The starting design is a helical minibinder of 71 residues, modelled against a set of strands and the adjoining loops of its target, the LPS-assembly lipoprotein LptE from an unclassified Candidatus Tectomicrobia bacterium.

Target sequence: MKRLRAGGGARLMGVLLVLLGGCGYTLEGTRRPASLGDARSIAIPIIANHTRESGLERTLTTAVRERFLLDGRLRLVDPAEADLLLEASVREYRLDPIGFSAADQVRRYRILIRTRVFLRDTQRGRSILDQEIDSESEFNISAAIGSSETARSSATSAASTRFAEDLLSLVLEGF

Starting binder sequence: DEEEFFRDLFDLFKYYAENKDDKAFLLIRRLTRKYFKSGKRRDRFKDFLKNNGFYDSYDGKRYFDYFIKNR

Here is the predicted structure of the unmutated complex.
Amino acid sequence: MKRLRAGGGARLMGVLLVLLGGCGYTLEGTRRPASLGDARSIAIPIIANHTRESGLERTLTTAVRERFLLDGRLRLVDPAEADLLLEASVREYRLDPIGFSAADQVRRYRILIRTRVFLRDTQRGRSILDQEIDSESEFNISAAIGSSETARSSATSAASTRFAEDLLSLVLEGF
Amino acid sequence: DEEEFFRDLFDLFKYYAENKDDKAFLLIRRLTRKYFKSGKRRDRFKDFLKNNGFYDSYDGKRYFDYFIKNR
Repeated sequence: MKRLRAGGGARLMGVLLVLLGGCGYTLEGTRRPASLGDARSIAIPIIANHTRESGLERTLTTAVRERFLLDGRLRLVDPAEADLLLEASVREYRLDPIGFSAADQVRRYRILIRTRVFLRDTQRGRSILDQEIDSESEFNISAAIGSSETARSSATSAASTRFAEDLLSLVLEGF
Repeated sequence: DEEEFFRDLFDLFKYYAENKDDKAFLLIRRLTRKYFKSGKRRDRFKDFLKNNGFYDSYDGKRYFDYFIKNR
């Protein structure tokens, strides 16, 4: 078996290196926080709206549910069936002027959406996450009638998409 | 007395909403799983919440949906 030792040793070393390399490649996008344990499902009820921006809860909730559905690592289910319960409340919707014309008229705004999120392991009844997330977008003011409200609405949707992405990363990747 | 239980349960929902307390969560889940095994009991609690103006409050409907709906 001398042929097998020499040839087998080189192939075994190659297989071992591939295995070690494979272990080294299981980073970030496939890792999940240990606090999630064996959880495979999540409930995302409608987000509480503590702001004066009507409909913001629908925009945020839709963005979050769609993002988790697209990701697919956690199955969206009703709260009664869920391993994880995500409770969120939006606390602030703020417009900050960030750009001006030569005549000192506001031409650009930043939207800030401030949302408090809780994540709970429903089987153990334990809180996993209690954090505040700030999500931002910008839009321009236009002279065209009605176009600034359309721009604001679109920017609100963009901030809501950013919130959903940040929340997904926080829940599933720990950051 | 069912009506007294319903009032106490809604008060417990409010306590949980304000404090996010782990023990309150587990107590609510235990009580709701024990009591609301039938659709008739679930409907009576929903009607209690509606008739007392609690269902349209954020906490009443929210936690009915969390703990009771689709049991």

The binder's Tyr16 in helix 1, Lys20 in the following loop and Asp22 in helix 2 gather around the target's Glu87 and Arg120, both on strands. Further along helix 2, Phe25, Leu26 and Arg29 cover the target's stretch from Thr122 to Gly125. From helix 4, Arg62 reaches the backbone of target Ile46, while Tyr63 and Tyr66 hydrogen bond to target Glu87. Near its tail, the binder's Asn70 meets target Asp78.

All structures and outcomes here come from computation, not measurement. Each variant makes one or more swaps in the parent, the best binder design up to that point.

The first variant combines Y16H, Y58M and R62L. In the parent, Tyr16 hydrogen bonds to target Glu87 and Arg120 and rests against the arginine, the loop residue Tyr58 has no consistent contact, and Arg62 bonds to the target's Ile46 backbone. These swaps are expected to weaken binding greatly, and no reliable pose emerges. A shorter histidine may fail to bridge the two charged residues, and leucine has no side-chain hydrogen bond to offer, but the effects cannot be separated.

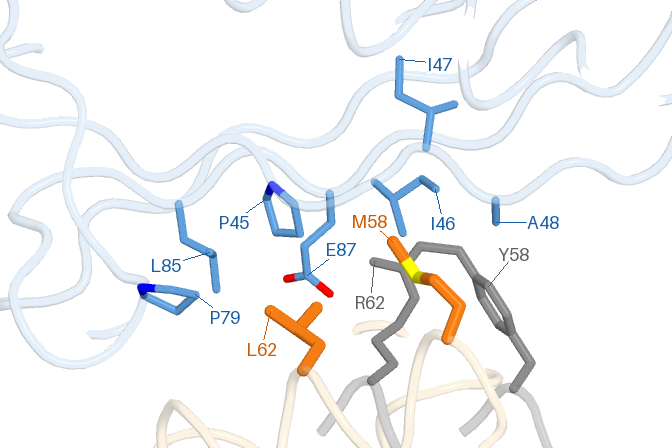
R62L and Y58M near target Pro45, Ile46, Ala48 and Glu87, with old side chains in gray, new ones in orange and target residues in blue. Each close-up shows one of several predicted models, with close polar atoms joined by dashes; the discussion ignores those that don't recur across predictions.

The next variant makes Y16F, R62Y and D65V. It alters the same Tyr16 and Arg62, along with Asp65 in helix 4, which only grazes target Pro79. Together the swaps are predicted to strongly disfavor binding, and the binder cannot be placed with confidence. Phenylalanine keeps the ring at position 16 but lacks the hydroxyl that bonds to the target, a plausible cause though not an isolated one.

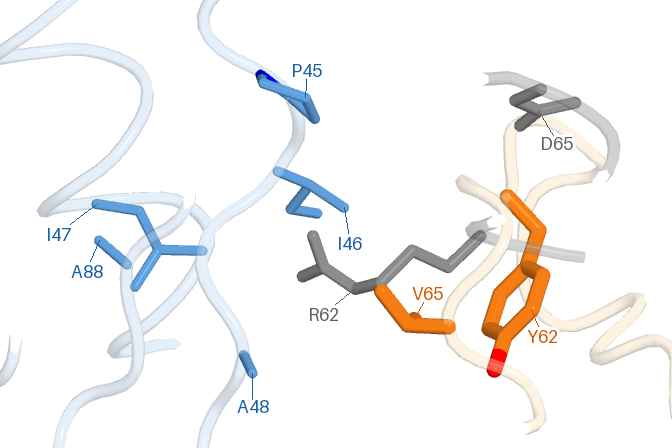
R62Y and D65V, laid onto the parent's pose, near target Pro45, Ile46 and Ala48.

K20E, D21P and F25Q change the loop before helix 2 and the helix itself. Lys20 forms a salt bridge with target Glu87, lies against it and Phe118, and bonds through its backbone to Arg120. The binder's Asp21 brushes target Arg120, and Phe25 packs against target Arg120, Thr122 and Gly125. The set is predicted to be sharply affinity-reducing, with no dependable pose. Glutamate would face a like charge, proline restricts the loop and glutamine gives up an aromatic surface, so any of them could contribute.

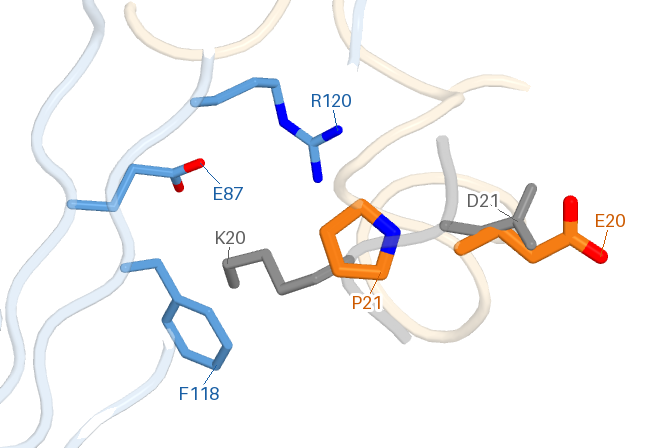
K20E and D21P, laid onto the parent's pose, beside target Glu87, Phe118 and Arg120.

Another variant joins F10Y, R62Y and Y66I. Phe10 in helix 1 has no regular contact, Arg62 bonds to the target's Ile46 backbone, and Tyr66 lies against target Pro45, Pro79, Leu85 and Glu87, also hydrogen bonding to the glutamate. Set against the parent, this variant is a stronger predicted binder, and all three swaps are carried forward. Tyr10 stays out of contact, Tyr62 rests on target Glu87, Ile66 sits on target Pro45, and the binder's Leu26 gains contact with target Arg124.

A compact hydrophobic side chain may suit the proline-rich patch while leaving room for Tyr62, although no single swap can take the credit. Since R62Y also appears in the second variant, the loss there more likely involves Y16F or D65V.

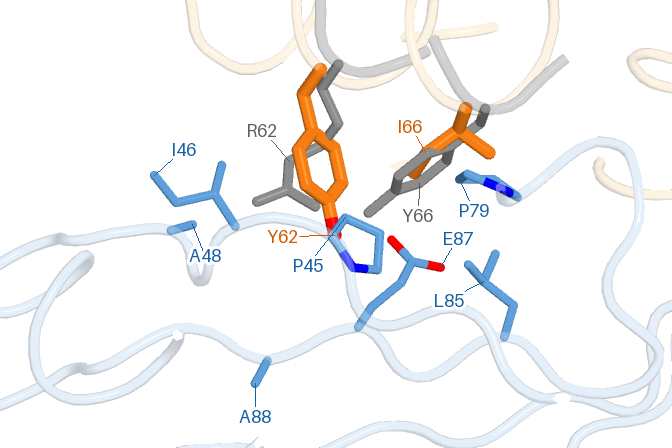
Y66I and R62Y among target Pro45, Ile46, Pro79, Leu85 and Glu87.

D11L and R71L each replace a charged residue with leucine. Asp11 in helix 1 makes no lasting contact, and the terminal Arg71 just reaches target Ala80. The variant's computed affinity comes out ahead, and it becomes the parent. Leu11 remains off the interface and Leu71 still only skims target Ala80, so the contacts do not explain the gain. Leucine's greater preference for helices might help at position 11.

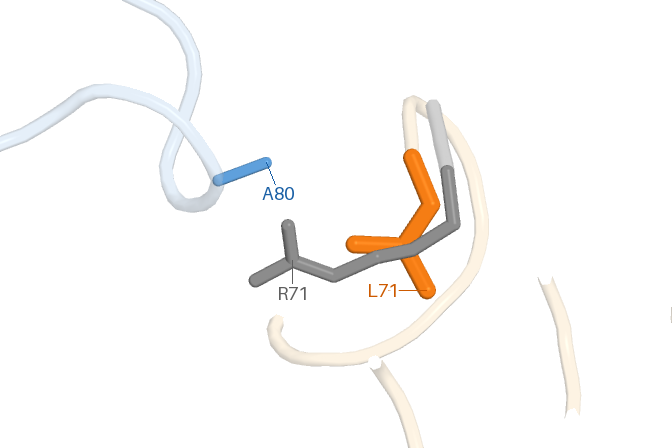
R71L beside target Ala80.

D22Y, R29H and L71V come next. Asp22 forms a salt bridge with target Arg120, lies against Gly125 and Arg126, and hydrogen bonds to the Ser127 backbone. The binder's Arg29 rests on target Thr122 and bonds to its backbone, while Leu71 grazes target Ala80. In the prediction, this variant's binding falls far short of the parent's, and no trustworthy pose is found. Putting a bulky neutral ring in place of a small, closely paired carboxylate is a likely cause, though the other swaps may share the blame.

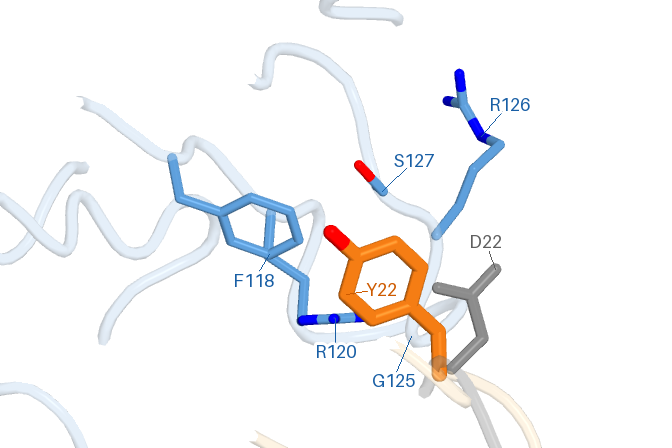
D22Y, laid onto the parent's pose, near target Arg120, Gly125, Arg126 and Ser127.

D59I changes a loop residue before helix 4 that has no steady contact with the target. The swap is expected to improve binding and is kept. Ile59 makes no steady contact either, and the binder's Arg29 stops resting on target Thr122. These contacts do not account for the benefit, which may arise indirectly from the shape of the binder's loop.

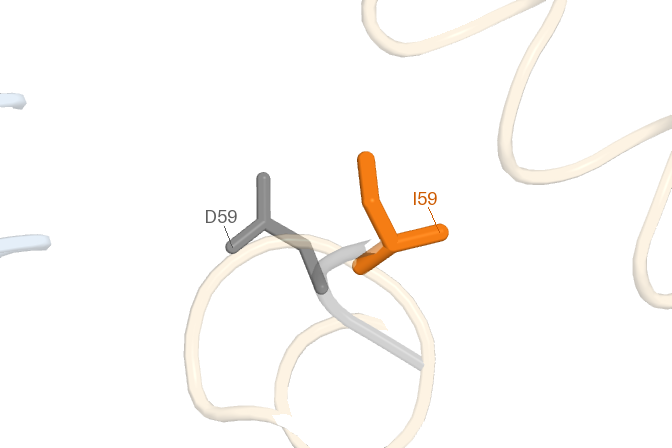
D59I, with no target residue close enough to be drawn.

F25I alters the ring in helix 2 that, in the current parent, lies against target Leu85, Arg120, Thr122 and Gly125. This swap within the binding region heavily disfavors binding in the model. Ile25 still reaches target Arg120 and Gly125 but loses Leu85 and Thr122, and the binder's Arg29 settles back onto that threonine. The short, branched side chain apparently cannot cover the surface that a flat ring spans.

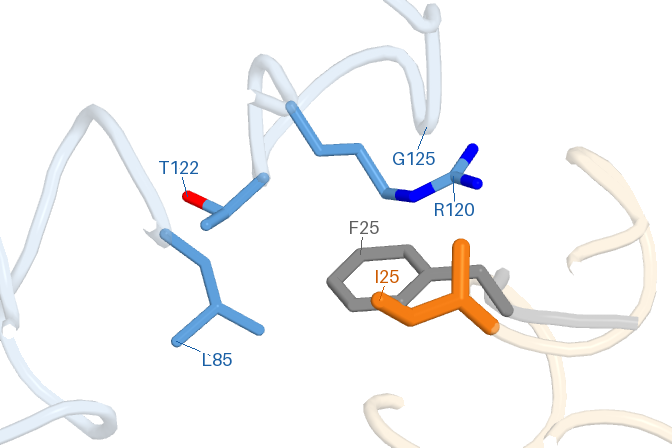
F25I with target Leu85, Arg120, Thr122 and Gly125.

F25M replaces the same ring, with the same contacts, by a flexible hydrophobic chain. It is predicted to reduce affinity severely. The binder adopts a different pose, in which Met25 has no consistent contact with the target. Taken with the isoleucine result, this suggests that the site needs the breadth and rigidity of the ring as well as its hydrophobicity.

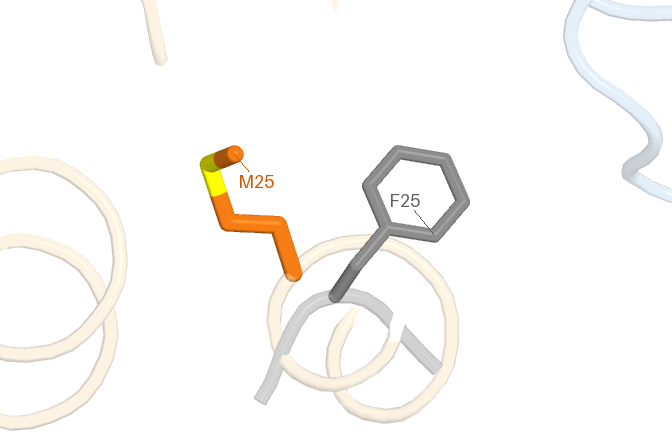
F25M, with the old binder laid onto the new pose and no target residue close enough to be drawn.

Y63F removes the hydroxyl from Tyr63 in helix 4, which hydrogen bonds to target Glu87. The variant is a much weaker predicted binder than the parent. Phe63 has no stable contact, while the binder's Tyr62 takes up a hydrogen bond to target Glu87 and Arg29 rests on target Thr122. Neither adjustment makes up the loss. Because the swap changes only a hydroxyl, it points to the value of a donor reaching the glutamate from this particular position.

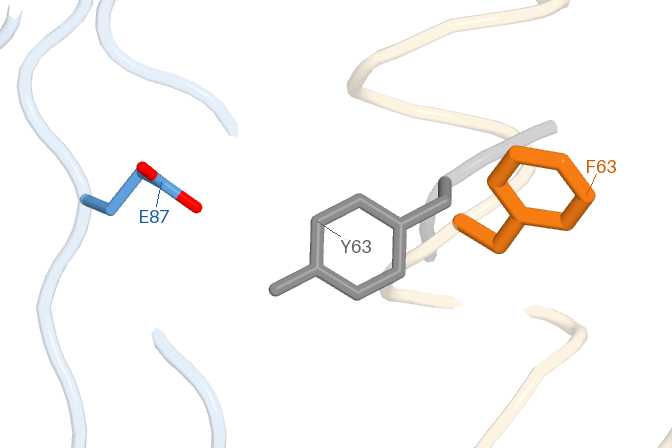
Y63F beside target Glu87.

L26V, R29Q and I66P affect helices 2 and 4. Leu26 lies against target Arg124 and Gly125, Arg29 now lightly touches target Thr122 and Gln123, and Ile66 covers target Pro45, Pro79 and Leu85. The modelled affinity comes out far behind, without a credible pose. Proline could disrupt helix 4 and valine has less reach than leucine, but their separate effects are unknown.

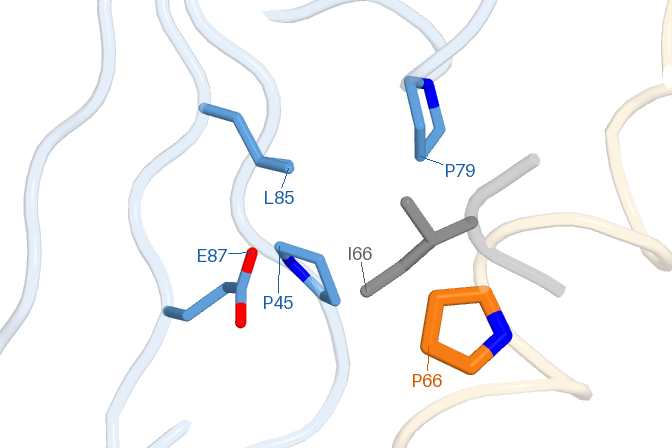
I66P near target Pro45, Pro79, Leu85 and Glu87.

D22H and Y63F together alter the binder's salt bridge to target Arg120 and its hydrogen bond from position 63 to target Glu87. Predicted binding underperforms the parent's by a wide margin, and the model settles on no reliable placement. Y63F is already costly alone, so the share due to histidine is uncertain, though it cannot supply aspartate's negative charge.

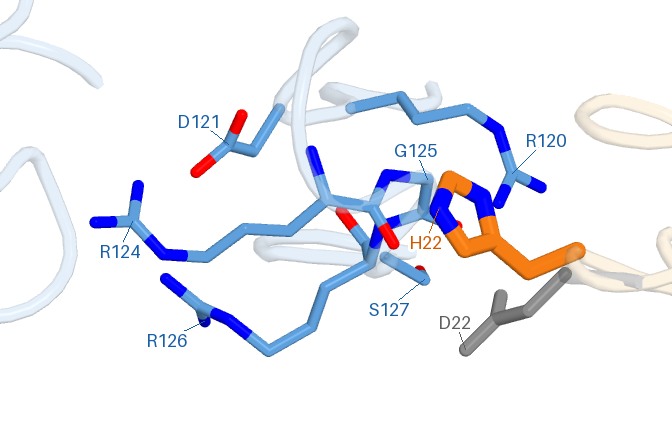
D22H, laid onto the parent's pose, near target Arg120 and the stretch from Arg124 to Ser127.

D22S changes only the aspartate that pairs with target Arg120 and contacts Gly125, Arg126 and the Ser127 backbone. It is expected to weaken binding greatly. Ser22 hydrogen bonds to target Arg120 and the Gly125 backbone, and the binder's Tyr58 gains contact with target Ala48. The salt bridge and the bond to target Ser127 are gone, however. Neutral hydrogen bonds seem a poor substitute for the carboxylate, a reading that also fits the tyrosine and histidine variants.

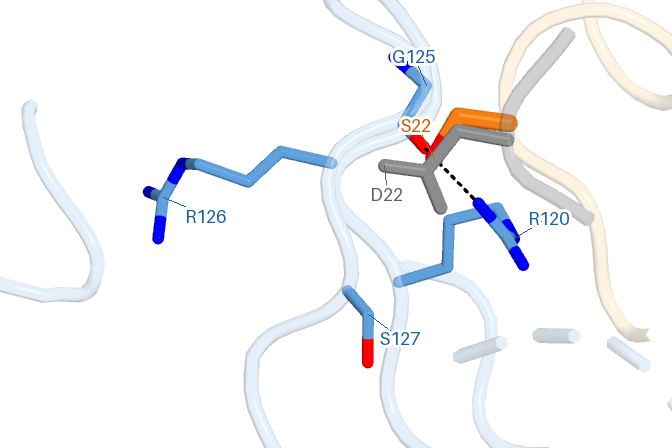
D22S with target Arg120, Gly125, Arg126 and Ser127.

F25N puts a small amide in place of the ring that spans target Leu85, Arg120, Thr122 and Gly125. The swap is computed to strongly disfavor binding and yields no convincing pose. Asparagine offers neither breadth nor much nonpolar surface, in keeping with the apparent need for a ring here.

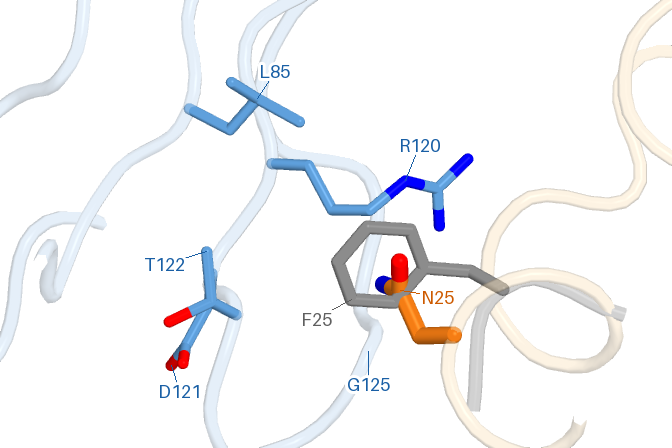
F25N, laid onto the parent's pose, near target Leu85, Arg120, Thr122 and Gly125.

Y63E and N70V replace residues that hydrogen bond to target Glu87 and Asp78, respectively. The pair is predicted to be strongly affinity-reducing. Glu63 brings a negative charge close to target Glu87, and Val70 rests on target Pro79 instead of bonding to Asp78. The binder's Arg33 loses a hydrogen bond to the target's Ala80 backbone, while Tyr58 gains contact with target Ala48 and Tyr62 bonds to the target's Asn49 backbone. Losing the donor at position 63, as in Y63F, probably hurts, and repulsion may add to it. The effect of N70V alone is unresolved.

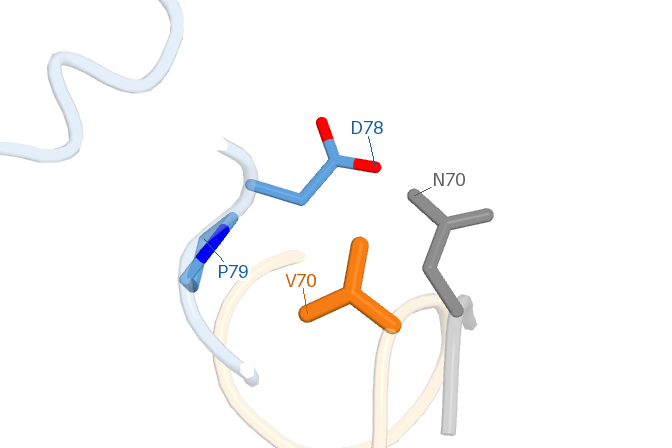
N70V beside target Asp78 and Pro79.

K20A, L26E and Y58D touch separate parts of the interface. Lys20 pairs with target Glu87, lies on Phe118 and bonds through its backbone to Arg120. The binder's Leu26 covers target Arg124 and Gly125, and in this parent Tyr58 bonds to the target's Asn49 backbone and rests on His50. The variant is a far weaker binder by prediction, with no well-defined pose. Alanine removes a salt bridge and the acidic residues replace packing surfaces, so the loss may have several sources.

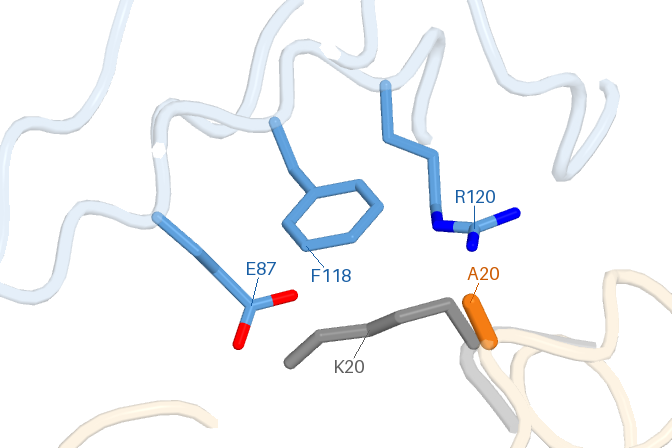
K20A, laid onto the parent's pose, near target Glu87, Phe118 and Arg120.

Y16D, D21N and D22S all lie around target Arg120. Tyr16 bridges it to target Glu87, Asp21 brushes it, and Asp22 forms the salt bridge. The computed affinity comes out far behind the parent's, and the binder has no assured placement. D22S alone causes a large loss, and an aspartate at position 16 would likely add to it, being shorter than tyrosine and of the same charge as target Glu87.

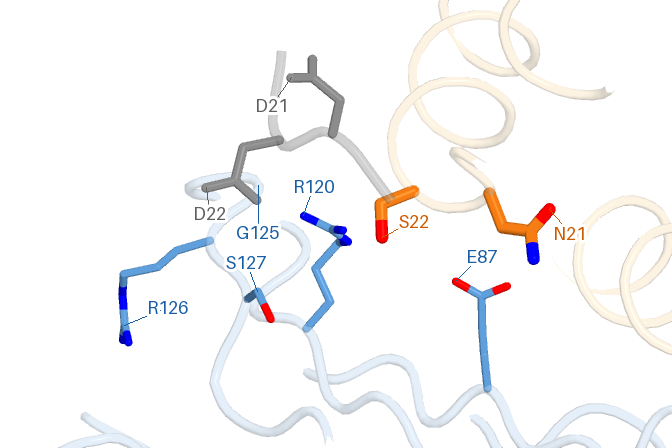
D22S and D21N, laid onto the parent's pose, near target Glu87, Arg120 and Ser127.

The best design overall is the parent established by D59I. It carries F10Y, D11L, D59I, R62Y, Y66I and R71L, has a confidently modelled interface, and is predicted to bind far better than the starting design.

Final binder sequence: DEEEFFRDLYLLFKYYAENKDDKAFLLIRRLTRKYFKSGKRRDRFKDFLKNNGFYDSYIGKYYFDIFIKNL

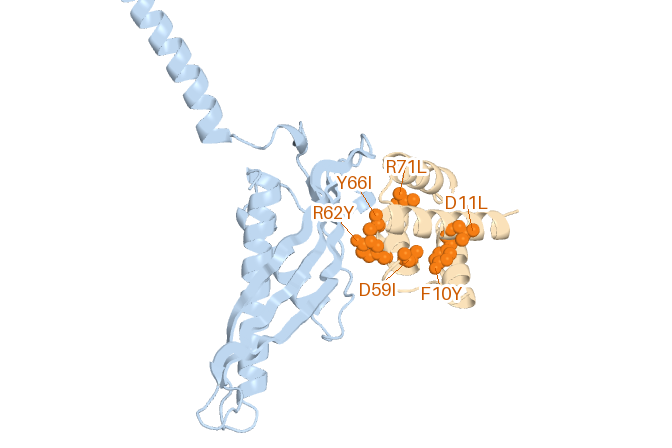
The final complex, with the target in pale blue, the binder in pale orange and the side chains that differ from the start as orange spheres.

The predictions favor a binder that satisfies both Glu87 and Arg120 on the target and covers the surface beside them. The clearest preferences, each supported by a single swap, are a carboxylate at binder position 22 for target Arg120, a broad aromatic ring at 25 over target Leu85, Arg120, Thr122 and Gly125, and a tyrosine hydroxyl at 63 for target Glu87. The binder's Tyr16 and Lys20 complete this polar network and appear worth keeping, though they are changed only in combination.

Around that center, the favored design places hydrophobic side chains at 26, against target Arg124 and Gly125, and at 66, against target Pro45, Pro79 and Leu85. Its Arg33, Tyr58 and Asn70 add hydrogen bonds to target Ala80, Asn49 and Asp78. The predictions argue against neutralizing position 22, replacing the ring at 25 or dropping the hydroxyl at 63, and less directly against acidic residues facing target Glu87 or proline in helix 4. The predicted gains all leave the central residues intact and come from helix 4 or from positions with little or no target contact.